Designing a nanobody against small ribosomal subunit protein bS20

Target, bS20 from Chelativorans sp.: MANTTSAKKAVRKIARRTAINKTRRSRVRTYVRKVEEAIASGDKGAAEAALKAAQPELMRAATRGVLHKNTAARKVSRLARRVKTLNA

Starting nanobody, numbered sequentially: EVQLLESGGGEVQPGGSLRLSCAASGFTISDYYTSWYRQAPGKQREWVSTISIRGITIYAESVKGRFTISRDNAKNTLYLQMSSLRAEDTAVYYCAKKDRYYIGGRVYYIIYWGQGTLVTVKP

Here is the predicted structure of the unmutated complex.
């Protein structure tokens, strides 16, 4: 069994990582929400601009392990399809 | 009936500023997505900026950092504050109201346009 000092160190490390990942997930959600709002507006230009900003943020989240890379790629693909179907 | 009336256009020098206004009547401006578009001579109408119902603002890359979209709900008016104007900003500027509706499970948009206001950035 790990001693009490080793267990306390592990708990602090987990808490720090959890806080950082919460912030990273929240940032991703904000960018995705902007894309969804832009799509709802019907402005293809707005949706394209929002997606252009969101795509690197989704890819960074995958690189950082906040999202699985397949999840990030699927999300980008689904958003891009919705943007493509908008009329000007 | 829905009406959109743009004003505030004119001639300015490069680097100058203008504030465009779009007075809305027949609807409450904060209940809809509203946008600015522009059309330069011989070009297609292009999107400039959008403000969402929740107040989220989105800008075309070509104007980001120089233009600010806003609205005054008490005056039922949409604004475009333009600064650091360049020759390529010369265009007729239009405000637009977009209605969203569903037919057969599909979403459709109807766009109402104003008559436009001319902005000329002189050499």
């Amino acid at each position: 069994m790990a001693n009490t000092t080793s267990a306390k160190k592990a708990v602090r490390k987990i808490a720090r990582r959890t806080a950082i990942n919460k912030t990273r997930r929240s940032r991703v959600r904000t960018y995705v929400r902007k894309v969804e709002e832009a799509i709802a507006s019907g402005d293809k230009g707005a949706a394209e601009a929002a997606l252009k900003a969101a795509q690197p943020e989704l890819m960074r989240a995958a690189t950082r392990g906040v999202l699985h890379k397949n999840t990030a790629a699927r999300k980008v693909s689904r958003l891009a399809r919705r943007v493509k179907t908008l009329n000007a | 009936e829905v009406q959109l009336l743009e004003s505030g256009g004119g001639e300015v020098q490069p680097g100058g500023s203008l504030r465009l206004s779009c007075a809305a009547s027949g609807f409450t401006i904060s209940d809809y997505y509203t946008s600015w578009y522009r059309q330069a001579p011989g070009k297609q109408r292009e999107w400039v900026s959008t403000i969402s119902i929740r107040g989220i603002t989105i800008y075309a890359e070509s104007v980001k950092g120089r233009f600010t979209i806003s609205r005054d709900n008490a005056k039922n008016t949409l604004y475009l504050q333009m600064s650091s104007l360049r020759a390529e900003d010369t265009a007729v500027y239009y405000c637009a109201k977009k209605d969203r509706y569903y037919i057969g499970g599909r979403v459709y948009y109807i766009i109402y346009w104003g008559q436009g206001t001319l902005v000329t950035v002189k050499p």

The structures and binding effects described here, however plausible, are computed rather than measured.

1. Binder Thr50 hydrogen-bonds to target Asp43, binder Ile56 rests against target Lys34 and Glu37, and binder Ile111 makes no steady contact. Does Thr50→Arg/Ile56→Tyr/Ile111→Trp disrupt association with the target? Prediction: Yes, severely, compared with the starting design. No reliable bound arrangement emerges. Arginine may be too long for threonine's place, though no replacement is tested alone.

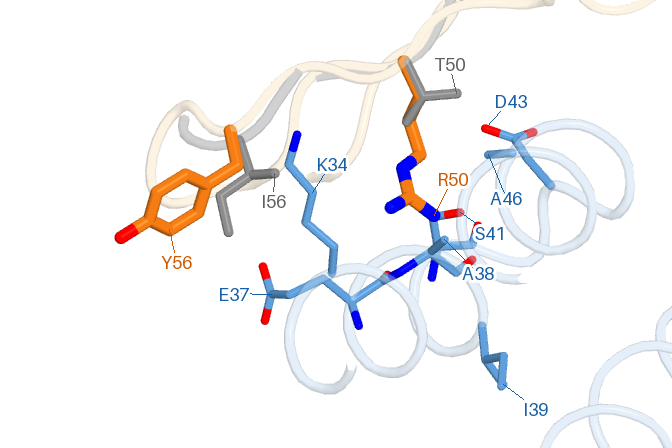
Ile56→Tyr/Thr50→Arg overlaid on the earlier pose near target Lys34, Glu37 and Asp43, with old side chains gray, new ones orange and target residues blue. In every panel, a dashed line is a polar contact in that particular model; the text goes by what most predictions agree on, which may be fewer bonds.

2. Binder Tyr33, in CDR1, lies against target Ala40 and Ser41. What verdict would you give Tyr33→Lys? Prediction: Unfavourable; modelled binding falls sharply. The nanobody finds no convincing placement, suggesting that a flexible, charged chain cannot stand in for the ring's broad surface.

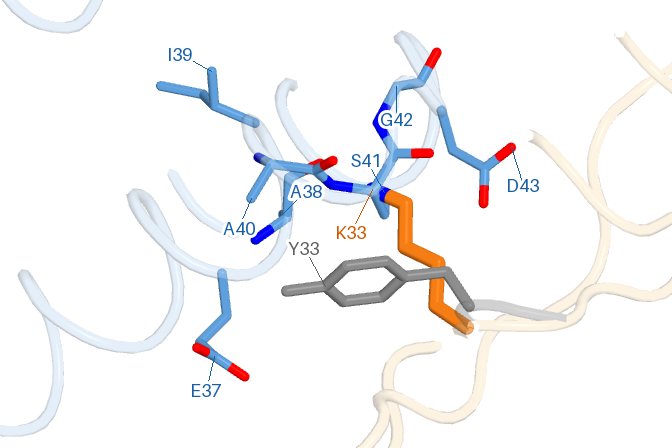
Tyr33→Lys overlaid on the earlier pose near target Ala40 and Ser41.

3. Binder Tyr33 covers target Ala40 and Ser41, while binder Arg100 only grazes that alanine. Is binding increased, decreased or unchanged by Tyr33→Asn/Arg100→Phe? Prediction: Greatly decreased. The complex is uncertain. Losing the ring at position 33 is again a plausible cause, although the other replacement may contribute.

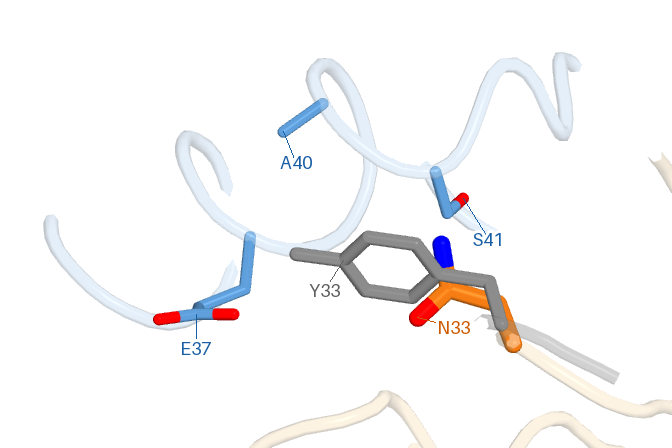
Tyr33→Asn near target Glu37, Ala40 and Ser41.

4. Binder Ser35 hydrogen-bonds to target Asp43, and binder Arg54 sits near the like-charged target Arg33. Following Ser35→Lys/Arg54→Asn, how does the candidate compare with the starting design? Prediction: It is expected to bind worse. Its placement is unresolved. Any relief of repulsion may be outweighed by exchanging a compact hydroxyl for a long lysine.

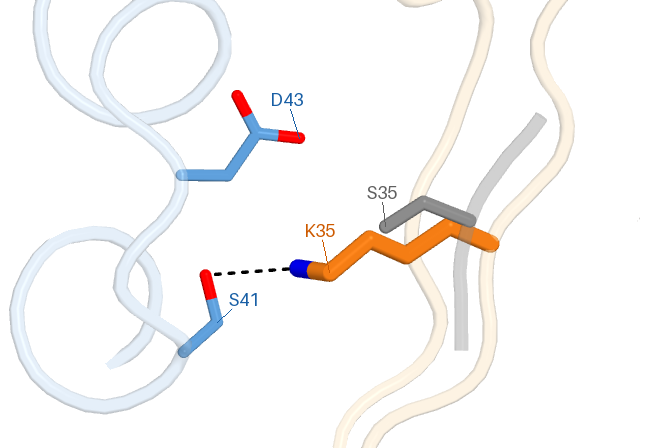
Ser35→Lys near target Ser41 and Asp43.

5. Binder Ile58, in CDR2, touches target Ala38 and Ala46. In CDR3, Lys98 meets target Gly42 and forms a salt bridge with target Asp43, while binder Val107 has no steady partner. Does Ile58→Phe/Lys98→Arg/Val107→Pro disrupt association? Prediction: No, association is promoted, and this becomes the best design so far. Phe58 keeps both contacts and also reaches target Lys34 and Ala50. Arg98 keeps the packing without the salt bridge, Pro107 stays unengaged, and binder Trp47 gains a hydrogen bond to target Asp43. The ring may cover the alanine-rich helix better, but the credit cannot be divided.

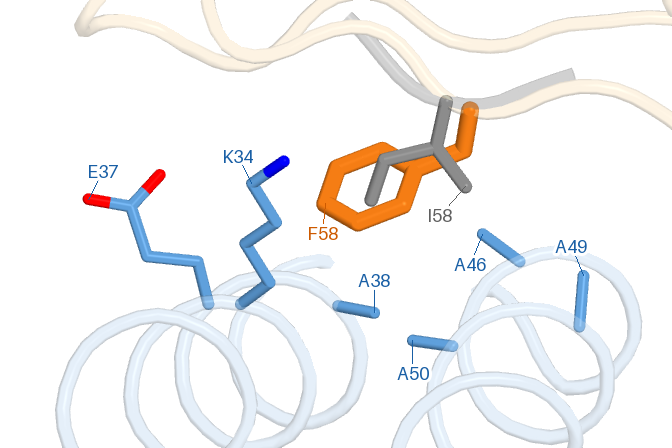
Ile58→Phe near target Lys34, Ala38, Ala46 and Ala50.

6. Binder Tyr33 meets target Ala40 and Ser41, and binder Phe58 covers the alanine patch. Binder Tyr109 hydrogen-bonds to the backbone of target Ala40 and leans on target Ser41 and Gly42. What is your verdict on Tyr33→Leu/Phe58→Met/Tyr109→Leu? Prediction: Unfavourable; computed binding drops steeply. No dependable complex forms, perhaps because aliphatic chains cover this surface less well than flat rings.

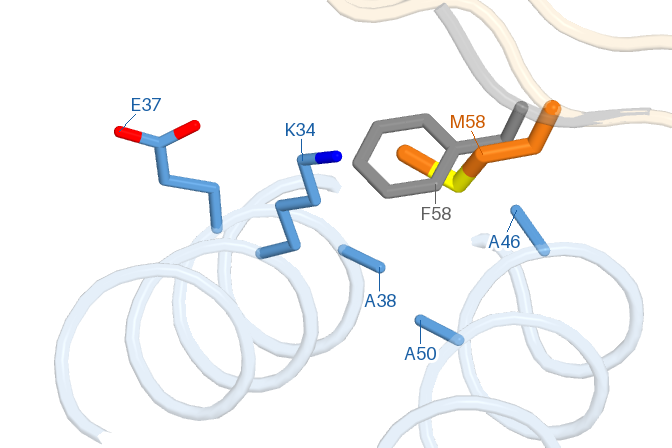
Phe58→Met near target Lys34, Ala38, Ala46 and Ala50.

7. Binder Arg100 now hydrogen-bonds to the backbone of target Ala40, while binder Ile110 has no lasting contact. Does Arg100→Ala/Ile110→Tyr leave binding increased, decreased or unchanged? Prediction: Greatly increased, and both replacements are carried forward. Ala100 touches target Ser41, while Tyr110 has no steady partner. Binder Tyr33 shifts from target Ala40 to Ala38, and binder Thr50 settles against target Asp43 and Ala46, although binder Tyr37 and Trp47 lose their hydrogen bonds to that aspartate. A smaller residue at 100 may let the interface reseat, but Tyr110 could also act indirectly.

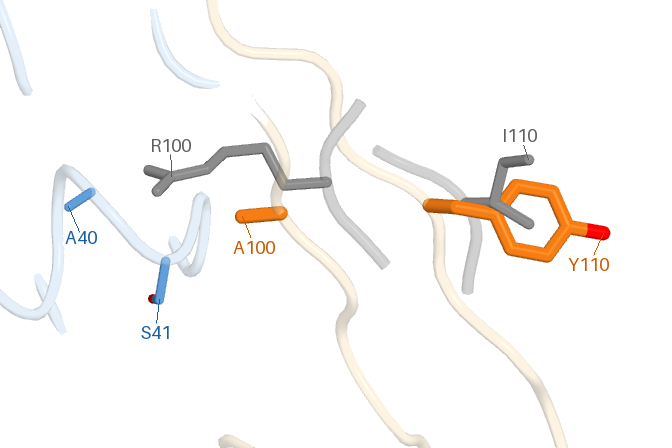
Arg100→Ala/Ile110→Tyr with target Ala40 and Ser41.

8. Binder Phe58 now lies across target Ala46, Ala49 and Ala50. Following Phe58→Ile, how does the candidate compare with the best design so far? Prediction: It is expected to bind far worse. No trustworthy placement remains. Although isoleucine served in the starting design, this lone reversal suggests that the present interface depends on the ring spanning those small methyl side chains.

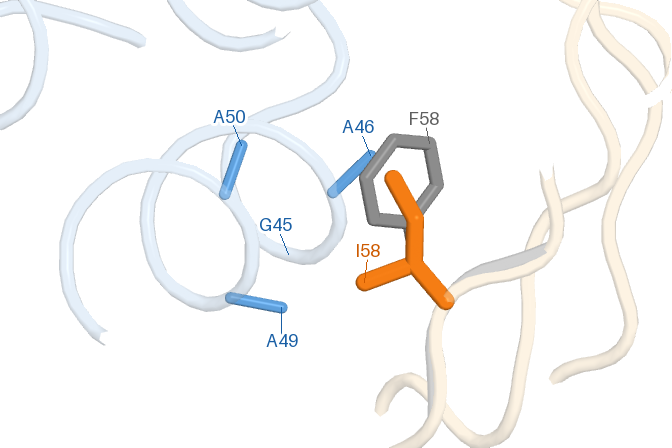
Phe58→Ile overlaid on the earlier pose near target Ala46, Ala49 and Ala50.

9. Binder Tyr101, in CDR3, has no consistent contact with the target. Does Tyr101→Val disrupt association? Prediction: No, association is promoted, and the replacement is kept. Valine makes no steady contact either, so the contacts do not explain the gain.

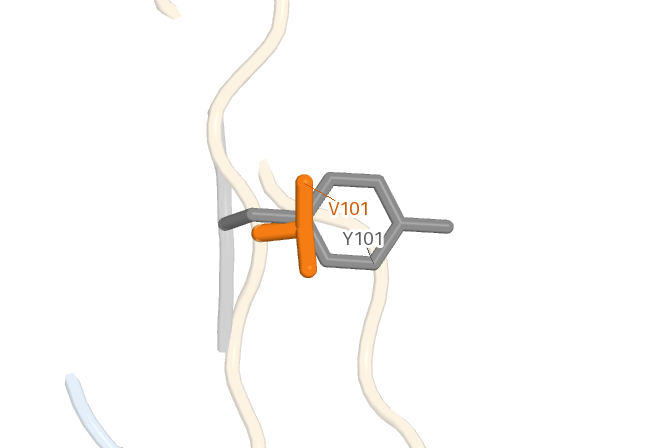
Tyr101→Val, with no target residue close enough to draw.

10. Binder Thr50 hydrogen-bonds to target Asp43, while binder Arg98 and Tyr109 bond to the target backbone at Gly42 and Ile39, respectively. What verdict would you give Thr50→Arg/Arg98→Lys/Tyr109→Arg? Prediction: Unfavourable; modelled binding goes far down. The binding geometry is undetermined. Extra positive charge near the aspartate apparently cannot make up for side chains that fit.

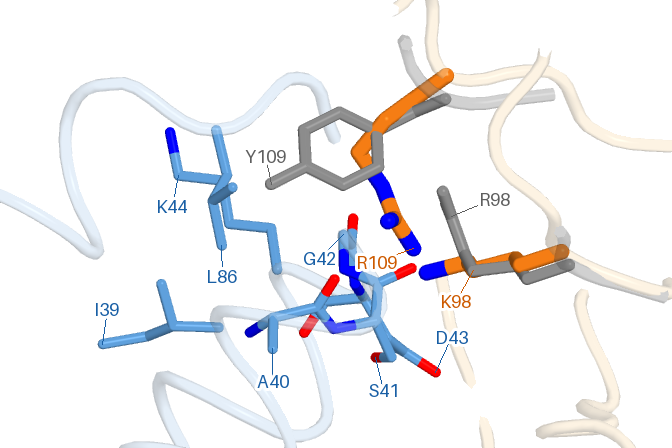
Tyr109→Arg/Arg98→Lys overlaid on the earlier pose near target Ile39, Gly42 and Asp43.

11. Binder Thr50 and Tyr109 hydrogen-bond to target Asp43 and Ile39, respectively, and binder Tyr59 brushes target Ala49. Would you classify binding after Thr50→Ile/Tyr59→Leu/Tyr109→Phe as increased, decreased or unchanged? Prediction: Greatly decreased. The nanobody cannot be placed reliably. Each replacement removes a hydroxyl, so lost hydrogen bonding is a possible cause, but this candidate cannot show which loss matters.

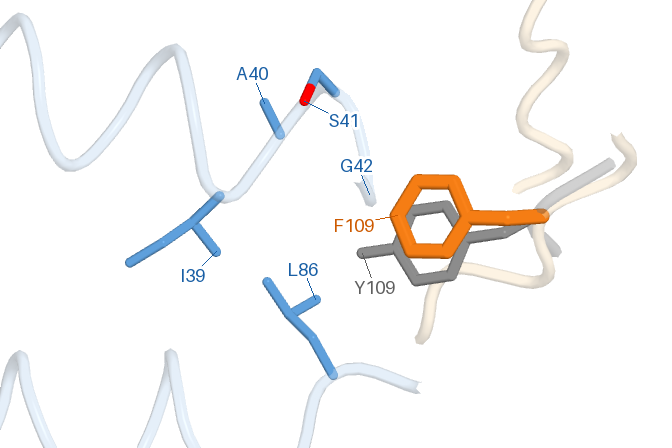
Tyr109→Phe near target Ile39, Ser41, Gly42 and Leu86.

12. Binder Phe58 covers the alanine patch, while binder Arg98 and Tyr102 hydrogen-bond to the target backbone at Gly42 and Ala40, respectively. Following Phe58→Lys/Arg98→Lys/Tyr102→Lys, how does binding compare with the best design so far? Prediction: It is far weaker. No settled complex appears. Lysine probably suits the nonpolar patch poorly and may not reproduce either backbone bond.

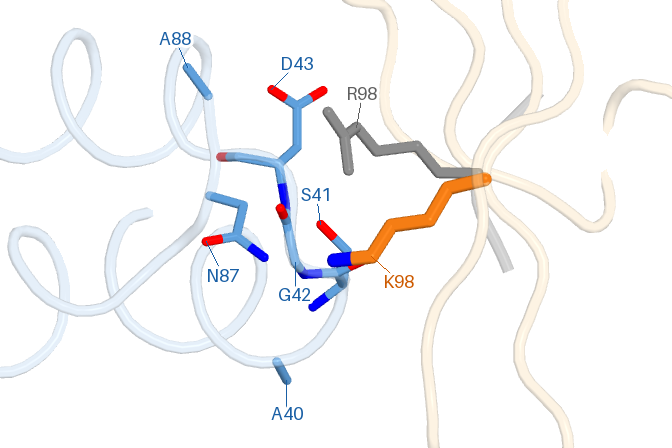
Arg98→Lys overlaid on the earlier pose near target Gly42 and Asp43.

13. Binder Tyr33 and Tyr109 hydrogen-bond to the target backbone at Glu37 and Ile39, respectively, and binder Phe58 rests on the alanines. Does Tyr33→Phe/Phe58→Tyr/Tyr109→Lys disrupt association? Prediction: Yes, strongly. Phe33 and Lys109 retain some packing but lose those bonds. Binder Tyr102 also loses its backbone bond, and binder Glu61 its salt bridge to target Lys52. Binder Tyr58 and Thr57 gain hydrogen bonds to target Lys34, and binder Arg98 gains a salt bridge to target Asp43, but these seemingly fail to compensate.

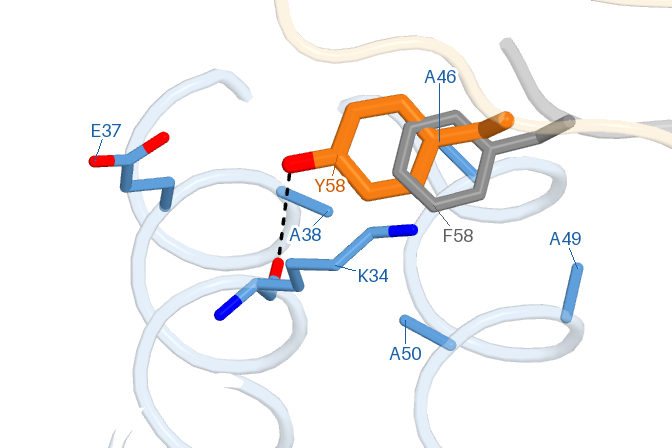
Phe58→Tyr near target Lys34, Ala38, Ala46 and Ala50.

14. Binder Phe58 contacts target Ala46, Ala49 and Ala50, and binder Arg98 lies along target Gly42 and Asp43. What is your verdict on Phe58→Met/Arg98→Leu? Prediction: Unfavourable; computed binding falls heavily. The bound arrangement is unclear. Hydrophobicity alone seems insufficient, since methionine lacks a flat face and leucine's side chain cannot donate a hydrogen bond.

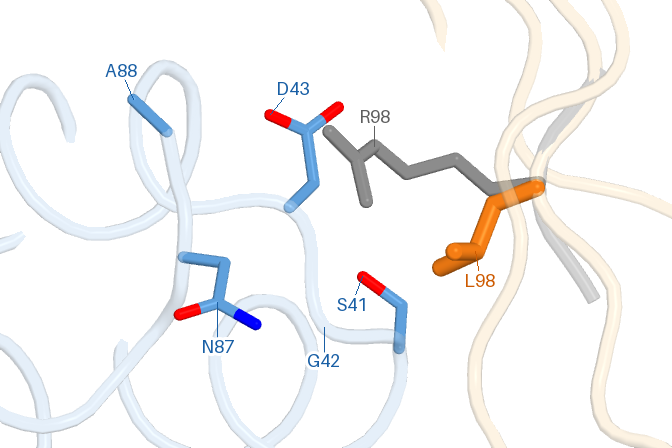
Arg98→Leu overlaid on the earlier pose near target Gly42 and Asp43.

15. Binder Phe58 sits on the same alanines, and binder Tyr109, besides its backbone bond, touches target Ser41, Gly42 and Leu86. Is binding increased, decreased or unchanged by Phe58→Leu/Tyr109→Asp? Prediction: Sharply decreased. No credible placement is found. Two rings disappear, and a carboxylate is probably unwelcome beside a leucine and backbone carbonyls.

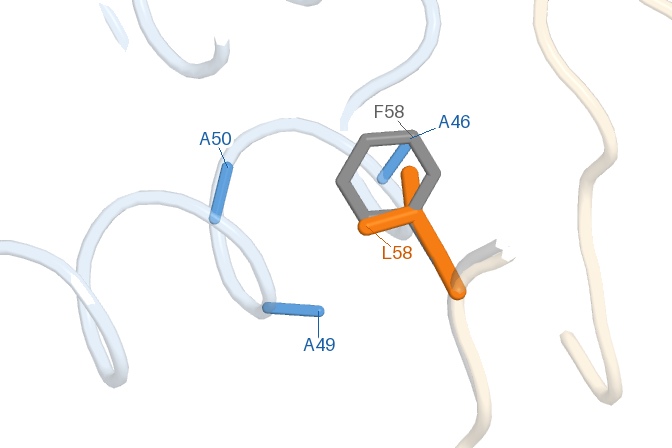
Phe58→Leu overlaid on the earlier pose near target Ala46, Ala49 and Ala50.

16. Binder Ile56 touches target Lys34, binder Arg98 bonds to the backbone of target Gly42, and binder Ala100 skims target Ala40 and Ser41. Following Ile56→Trp/Arg98→Val/Ala100→Glu, how does the candidate compare with the best design so far? Prediction: It is expected to bind far worse. Trp56 spreads over target Arg33, Lys34 and Glu37, Val98 packs without the hydrogen bond, and Glu100 makes no steady contact. Binder Tyr102 and Tyr109 lose their backbone bonds too, suggesting that wider CDR2 packing cannot offset a loosened CDR3.

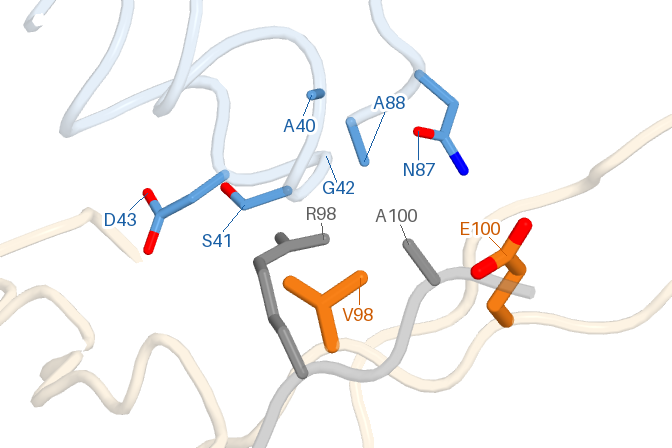
Arg98→Val/Ala100→Glu with target Ala40, Ser41, Gly42 and Asp43.

17. Binder Tyr109 hydrogen-bonds to the backbone of target Ile39 and lies against target Ser41, Gly42 and Leu86. Does Tyr109→Phe alone disrupt association? Prediction: No, association is essentially unaffected, and tyrosine is retained. Phe109 loses the bond but keeps the packing and adds target Ala40. The ring therefore seems to matter more than its hydroxyl, which points to the other replacements as likelier causes of the decline in candidate 11.

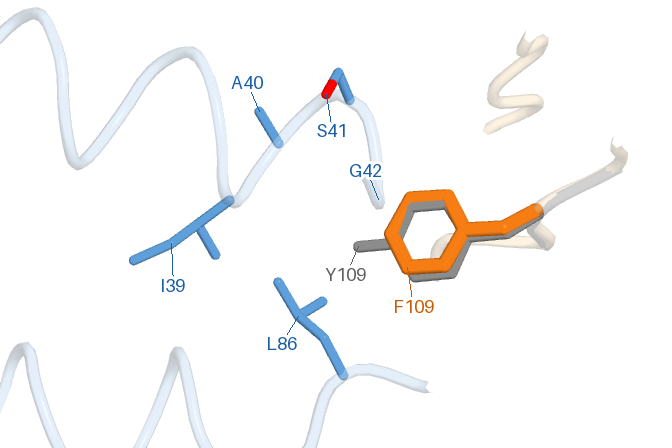
Tyr109→Phe near target Ile39, Ala40, Ser41, Gly42 and Leu86.

The best design overall is candidate 9, which carries Ile58→Phe/Lys98→Arg/Arg100→Ala/Tyr101→Val/Val107→Pro/Ile110→Tyr. Its interface is confidently modelled, and it is predicted to bind far better than the starting nanobody.

Final sequence: EVQLLESGGGEVQPGGSLRLSCAASGFTISDYYTSWYRQAPGKQREWVSTISIRGITFYAESVKGRFTISRDNAKNTLYLQMSSLRAEDTAVYYCAKRDAVYIGGRPYYYIYWGQGTLVTVKP

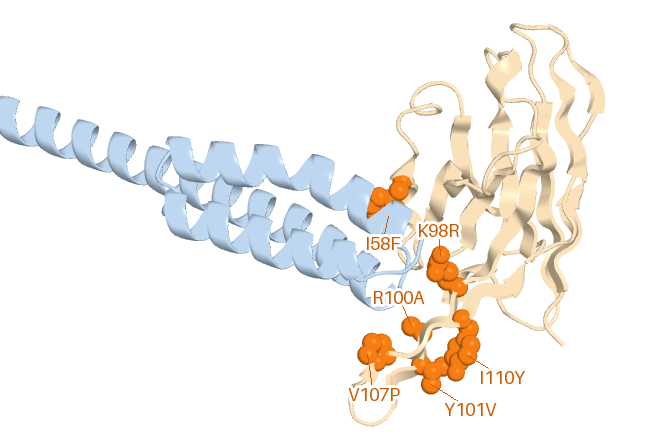
The whole final complex, with the target pale blue, the binder pale orange and side chains that differ from the start as orange spheres.

The predictions favour a binder that lays aromatic rings over the target's small residues and hydrogen-bonds to its exposed backbone. The clearest case is phenylalanine at binder position 58, on target Ala46, Ala49 and Ala50. They also favour tyrosine at binder position 33, against target Glu37, Ala38 and Ser41, and either tyrosine or phenylalanine at 109, beside target Gly42 and Leu86.

Other preferences are less certain because they rest on grouped replacements. Compact hydroxyl side chains at binder positions 35 and 50 suit target Asp43, while binder Arg98 and Tyr102 hold the backbone at target Gly42 and Ala40. A small residue at binder position 100 accompanies a large predicted gain. Valine at 101 helps on its own, for no reason visible in the contacts. The predictions argue against trading the interface rings for aliphatic or charged chains, crowding target Asp43 with long basic residues at binder positions 35 or 50, and giving up CDR3's backbone bonds together for contacts elsewhere.